Client: The target is protein Cmaq_1209, from the TACK group: MRAYVITIGNEILKGRTINTNAAHIGRVLTYAGYDVIRMVVVPDEIDEIVWAFRDGLSRADLIVSTGGLGPTFDDKTVEALAKALNLELELNQEAFSMVKSKYDRLGVELTKERIKMAYMPKGAKPLPNPVGTAPGVYIEYAGKRILTLPGVPAEMEAILDEALPQLRVPGRYYYEESVVVRGIMESALAPVVNEVMRLNAGLVYVKSHPKGIEIDKPVVEVEVSASGSSEEEVRGRVKEAIRQLVSRAKSINPQCC

The starting minibinder is: MEIIKKKRVEYDGRRVVLALLKYKGRKYLLAYDLDNSDYFGVYEVDEENAKNEDVKAFLEFLR

Consultant: All the complexes here are models, and the binding outcomes are predictions drawn from them, not measurements.

Client: Take I3S+R8W+Y23H. Binder Ile3 rests on target Arg105, and Arg8 hydrogen-bonds to the target's Gly107 backbone. Tyr23 lies against target Pro130, Val131, Ala158 and Glu162, hydrogen-bonding to that glutamate.

Consultant: Predicted binding is greatly reduced. Ser3 has no stable contact, and Trp8 only grazes the target. His23 keeps target Pro130 and the hydrogen bond but loses the other packing. Smaller side chains at 3 and 23 probably cover too little surface.

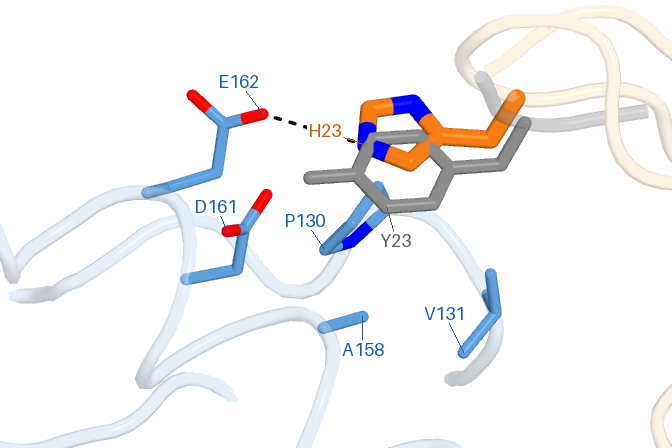
Y23H near target Pro130, Val131 and Glu162, with the old side chain gray, the new one orange and target residues blue. These views use one predicted model apiece and draw its polar contacts as dashes; the text goes by what most predictions agree on, which may be fewer bonds.

Client: What about M1K+L34Y+N36K? Binder Met1 touches target Lys102 and Pro130, Leu34 touches target Val108, and Asn36 brushes target Arg114.

Consultant: This mutant's predicted binding is sharply reduced. Lys1 makes only backbone hydrogen bonds, Tyr34 still meets target Val108, and Lys36 has no lasting contact. Binder Tyr32 shifts from target Thr133 toward Arg114. Adding positive charges near the target's lysine and arginines may be unfavorable.

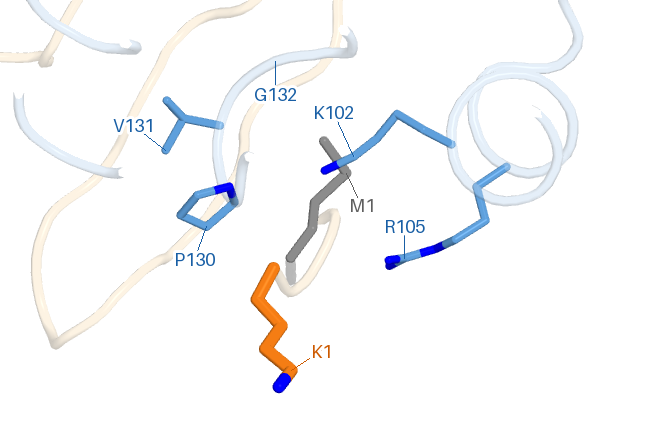
M1K beside target Lys102, Arg105 and Pro130.

Client: In R8G+V17I+V42W, the binder changes Arg8, bonded to target Gly107; Val17, on target Val108; and loop residue Val42, against target Val131 and Glu155.

Consultant: Predicted binding is much reduced, with no reliable placement of the binder. Tryptophan may be too bulky for the valine's space, and glycine may loosen the first strand, but neither is tested alone.

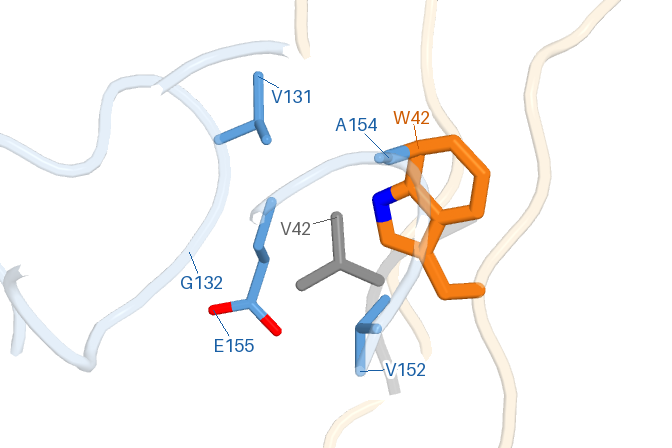
V42W with target Val131, Ala154 and Glu155.

Client: And I4V+L29F+V42I? Binder strand residues Ile4 and Leu29 have no regular target contact, while Val42 meets target Val131 and Glu155.

Consultant: Again, predicted binding is strongly reduced. Ile42 touches target Glu155 but not Val131, and binder Tyr32 leaves target Thr133. Val4 and Phe29 stay off the interface, so any effect of theirs probably comes through the binder's fold.

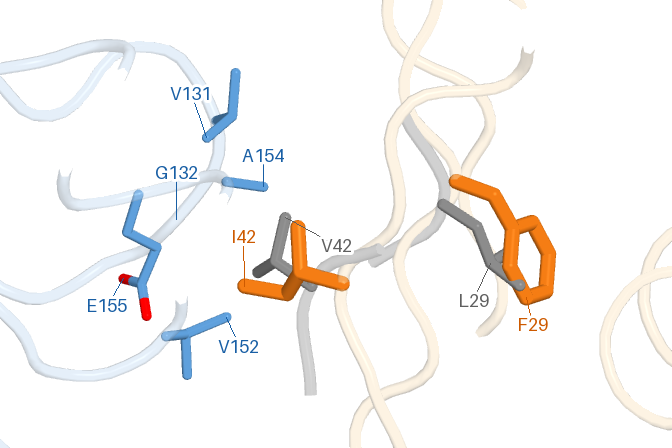
V42I and L29F, with target Val131 and Glu155.

Client: How does K6R+S37G+V42A fare? Binder Lys6 hydrogen-bonds to the target's Arg105 backbone, Ser37 sits against target Glu113, and Val42 against target Val131 and Glu155.

Consultant: Predicted binding is reduced. Arg6 keeps the bond and adds target Leu106, but Gly37 loses target Glu113 and Ala42 loses target Val131. Binder Tyr23 and Leu30 also give up some packing. Shortening the two loop side chains plausibly costs more than arginine adds.

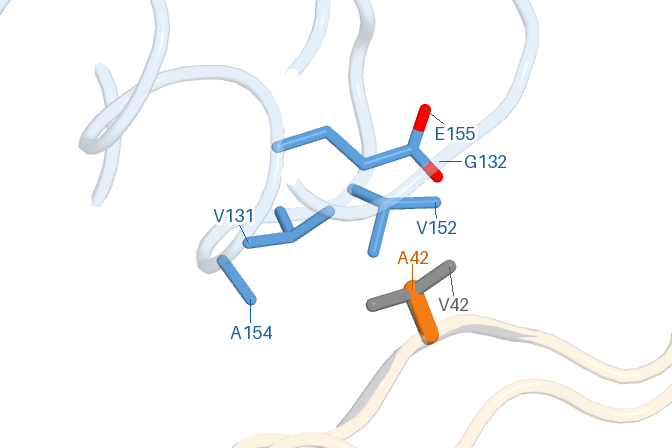
V42A near target Val131 and Glu155.

Client: Consider E2D+L34F+V42D. Binder Glu2 skims target Arg105, Leu34 leans on target Val108, and Val42 on target Val131 and Glu155.

Consultant: The result is greatly reduced predicted binding and an uncertain complex. Aspartate at 42 would put a negative charge between a nonpolar valine and a glutamate on the target, a likely mismatch, though the other mutations may contribute.

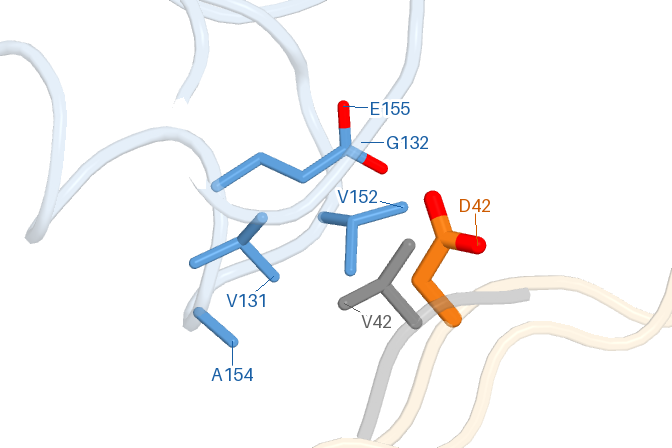
V42D beside target Val131 and Glu155.

Client: What happens with L30Y+Y39I+V42I? Binder Leu30 contacts target Leu106, Tyr39 hydrogen-bonds to target Glu155, and Val42 contacts target Val131 and Glu155.

Consultant: Predicted binding is heavily reduced. Tyr30 reaches further, to target Gly132 and Thr133, and Ile42 adds target Val152 and Ala154, but Ile39 cannot make the hydrogen bond. Losing that bond or crowding the interface could outweigh the added contacts.

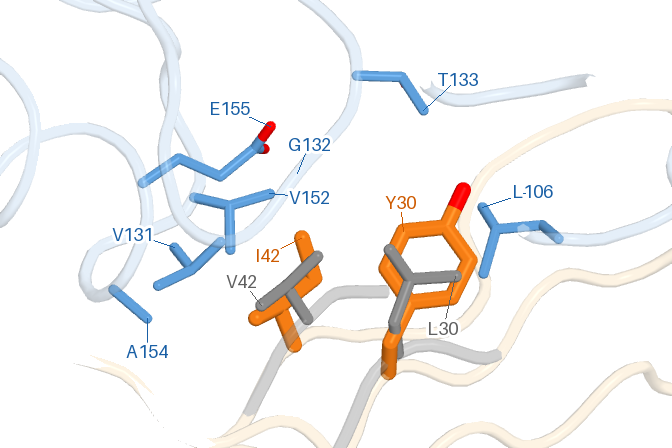
V42I and L30Y among target Leu106, Val131, Thr133 and Glu155.

Client: Now V17L+L21P+Y32F. Binder Val17 touches target Val108, and Leu21 touches target Val131. Tyr32 lies on target Tyr103 and Thr133, hydrogen-bonding to the threonine.

Consultant: Predicted binding is essentially unchanged, so the starting sequence remains the best design so far. Leu17 moves to target Leu106, and Pro21 keeps target Val131. Phe32 loses the hydrogen bonds but nestles against target Tyr103, Val108 and Arg114. This suggests the ring matters more there than the hydroxyl.

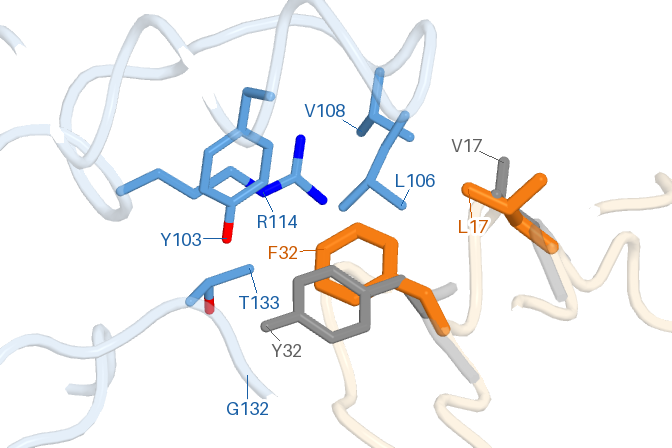
Y32F and V17L around target Tyr103, Leu106, Val108 and Thr133.

Client: What of A19S+Y28M+V42P? Binder Ala19 just reaches target Leu106, Tyr28 covers target Val131 and Ala154, and Val42 adjoins target Val131 and Glu155.

Consultant: Here predicted binding is severely reduced, and the model cannot place the binder with confidence. Removing a ring and constraining the loop with proline may together disrupt the packing around target Val131.

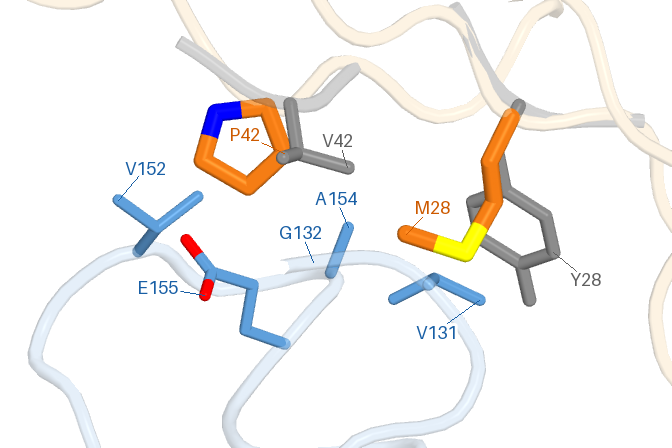
V42P and Y28M, overlaid on the earlier design's pose, near target Val131, Ala154 and Glu155.

Client: And E2K+V17M+L18A? Binder Glu2 brushes target Arg105, Val17 rests on target Val108, and neighboring Leu18 has no consistent target contact.

Consultant: Predicted binding is improved, making this the best design so far, and all three mutations carry forward. Met17 keeps target Val108, while Lys2 and Ala18 stay off the target. Binder Leu30 gains target Val131, Tyr32 gains target Val108, and Ser37 hydrogen-bonds to target Thr111. Flexible methionine may let the sheet settle better, but the credit belongs to the set.

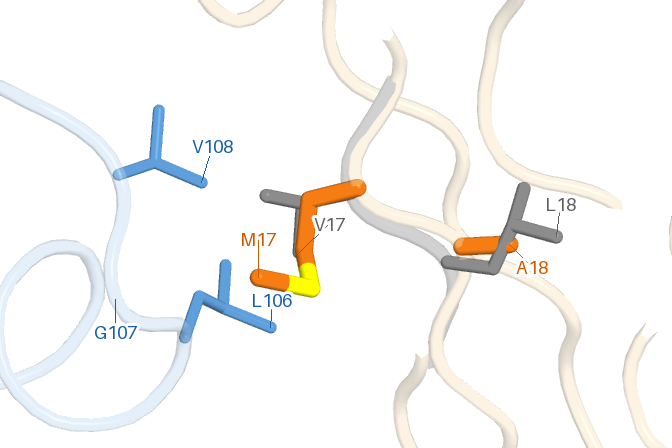
V17M and L18A, with target Leu106, Gly107 and Val108.

Client: On that design, what does K6R+M17E+Y32M do? Binder Lys6 bonds to the target's Arg105 backbone, Met17 meets target Val108, and Tyr32 spans target Tyr103, Val108 and Thr133.

Consultant: It leaves predicted binding far reduced, without a dependable pose. Glutamate would bring charge to a nonpolar patch just as position 32 loses its ring. Both seem likelier causes than Arg6, which kept its hydrogen bond in an earlier mutant.

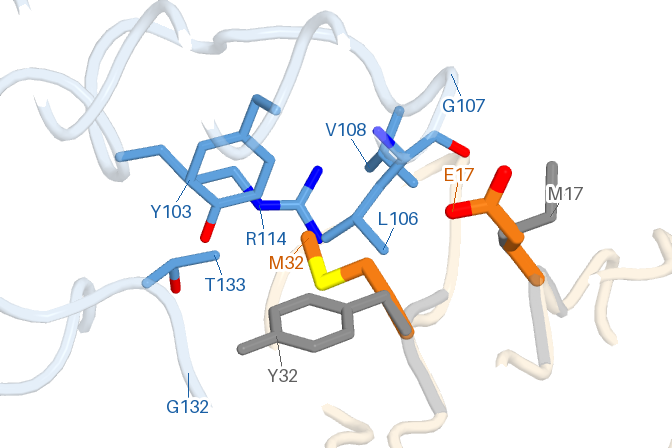
Y32M and M17E, overlaid on the earlier design's pose, near target Tyr103, Val108 and Thr133.

Client: How about Y23I+D33P+E44Q? Binder Tyr23 lies on target Pro130 and Val131 and bonds to Glu162. Asp33 makes a backbone hydrogen bond to target Arg114, and Glu44 sits near the like-charged target Glu157.

Consultant: Predicted binding is drastically reduced, and no trustworthy complex emerges. Isoleucine lacks tyrosine's reach and hydroxyl, while proline may distort the third strand. Any relief from neutralizing Glu44 appears to be swamped.

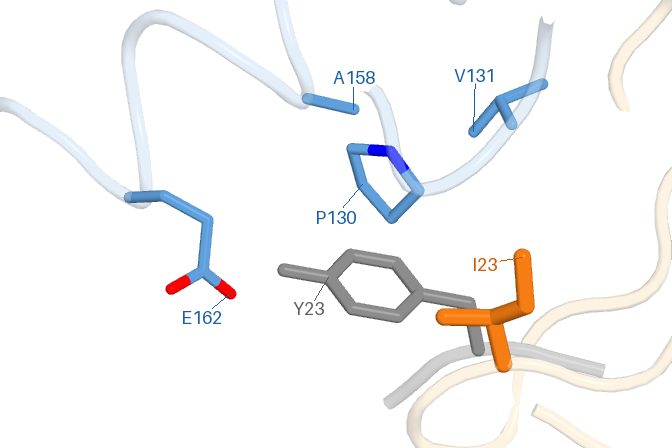
Y23I with target Pro130, Val131 and Glu162.

Client: V42M+Y43D+E44A changes one stretch of binder loop. Val42 touches target Val131 and Glu155, Tyr43 grazes target Ala154, and Glu44 is close to target Glu157.

Consultant: For this mutant, predicted binding is greatly reduced. Met42 keeps both contacts and adds target Ala154, which Ala44 skims; Asp43 has no stable partner. Elsewhere, binder Asp38 loses its backbone bond to target Arg114, and Leu30 leaves target Leu106. The altered loop may seat the binder differently.

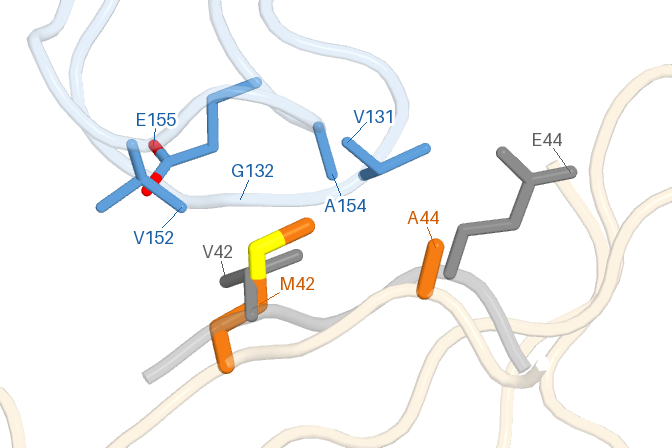
V42M and E44A near target Val131, Ala154 and Glu155.

Client: Take Y28W+L30I+S37H. Binder Tyr28 contacts target Val131 and Ala154, Leu30 contacts target Leu106 and Val131, and Ser37 hydrogen-bonds to target Thr111 and Glu113.

Consultant: Predicted binding is sharply reduced, with the binder's position unresolved. Larger rings at 28 and 37 may not fit, and isoleucine adds branching near the backbone. Their effects cannot be separated.

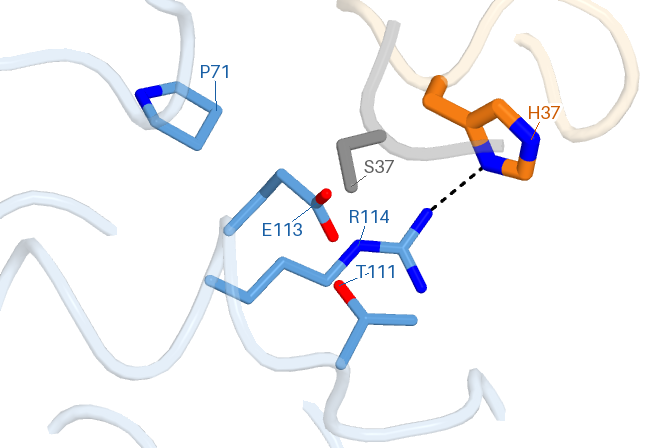
S37H beside target Thr111, Glu113 and Arg114.

Client: What about D12E+S37D+E53P? Binder Asp12, in a loop, and Glu53, in the helix, have no sustained target contact. Ser37 bonds to target Thr111 and Glu113.

Consultant: Predicted binding is reduced. Asp37 forms a salt bridge with target Arg114, but it loses serine's hydrogen bonds and brings negative charge close to target Glu113, probably a poor trade. Glu12 and Pro53 remain off the target, though proline could disturb the helix.

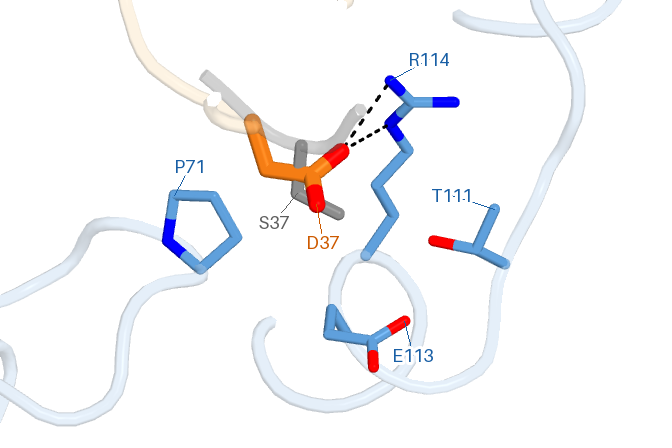
S37D with target Thr111, Glu113 and Arg114.

Client: And L29V+S37E+D38A? Binder Leu29 is off the interface, Ser37 bonds to target Thr111 and Glu113, and Asp38's backbone bonds to target Arg114.

Consultant: The mutant shows much reduced predicted binding. Glu37 merely brushes target Thr72, and Val29 and Ala38 have no lasting contact. Binder Asn36 also loses its backbone bond to target Arg114. The loop seems to pull away, perhaps because glutamate is both long and repelled by target Glu113.

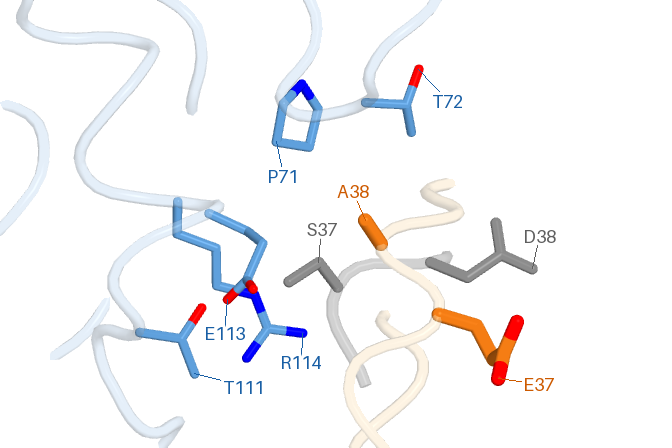
S37E and D38A near target Thr72, Glu113 and Arg114.

Client: How does R8K+L30S+E44L fare? Binder Arg8 bonds to the target's Gly107 backbone, Leu30 touches target Leu106 and Val131, and Glu44 lies near target Glu157.

Consultant: Predicted binding is improved, and these mutations are kept. Lys8 and Ser30 have no stable target contact, and Leu44 only skims target Ala154. Binder Ile3 gains target Leu106 and Tyr39 regains its hydrogen bond to target Glu155, although Tyr32 loses its bond to target Thr133. Removing charge repulsion at 44 and making room at 30 may help, but the contacts do not fully explain the gain.

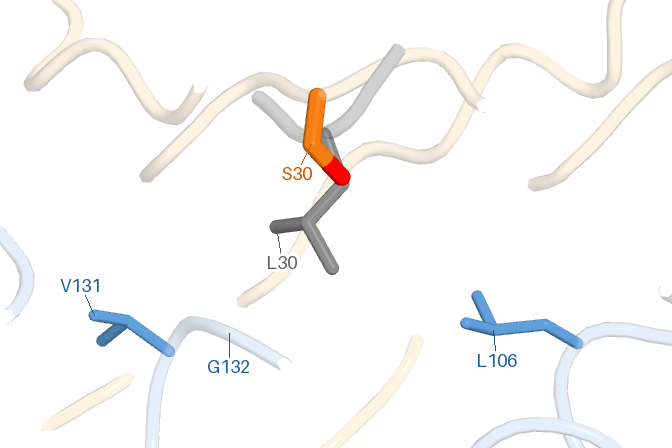
L30S near target Leu106, Val131 and Gly132.

Client: Which design is best overall?

Consultant: It carries E2K+R8K+V17M+L18A+L30S+E44L. Its modelled interface is confident, and predicted binding is greatly improved over the start. Its sequence is: MKIIKKKKVEYDGRRVMAALLKYKGRKYLSAYDLDNSDYFGVYLVDEENAKNEDVKAFLEFLR

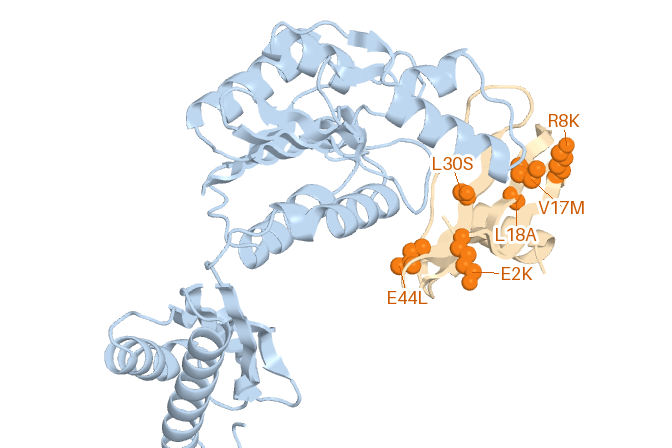
The final complex, with the target pale blue, the binder pale orange and side chains that differ from the start as orange spheres.

Client: What does this target want from a binder?

Consultant: The predictions favor nonpolar cover over two patches, though every mutation came in a group, so individual preferences are inferences. Binder Ile3, Met17, Leu34 and an aromatic ring at 32 cover the patch formed by target Tyr103, Leu106 and Val108. Binder Leu21, Tyr23, Tyr28 and Val42 surround target Val131. Every mutant replacing Val42 has reduced predicted binding.

Polar contacts complete the interface. Binder Lys6 bonds to the target's Arg105 backbone, while Tyr23, Lys24 and Tyr39 engage target Glu162, Asp161 and Glu155. The small hydroxyl side chain of binder Ser37 suits target Thr111 and Glu113, and the binder backbone at 33, 36 and 38 holds target Arg114.

The predictions also favor serine at binder position 30 and leucine at 44, as part of one set. They argue against acidic side chains at 17, 37 and 42, losing the rings at 23, 28 or 32, and adding bulk simply to make more contacts.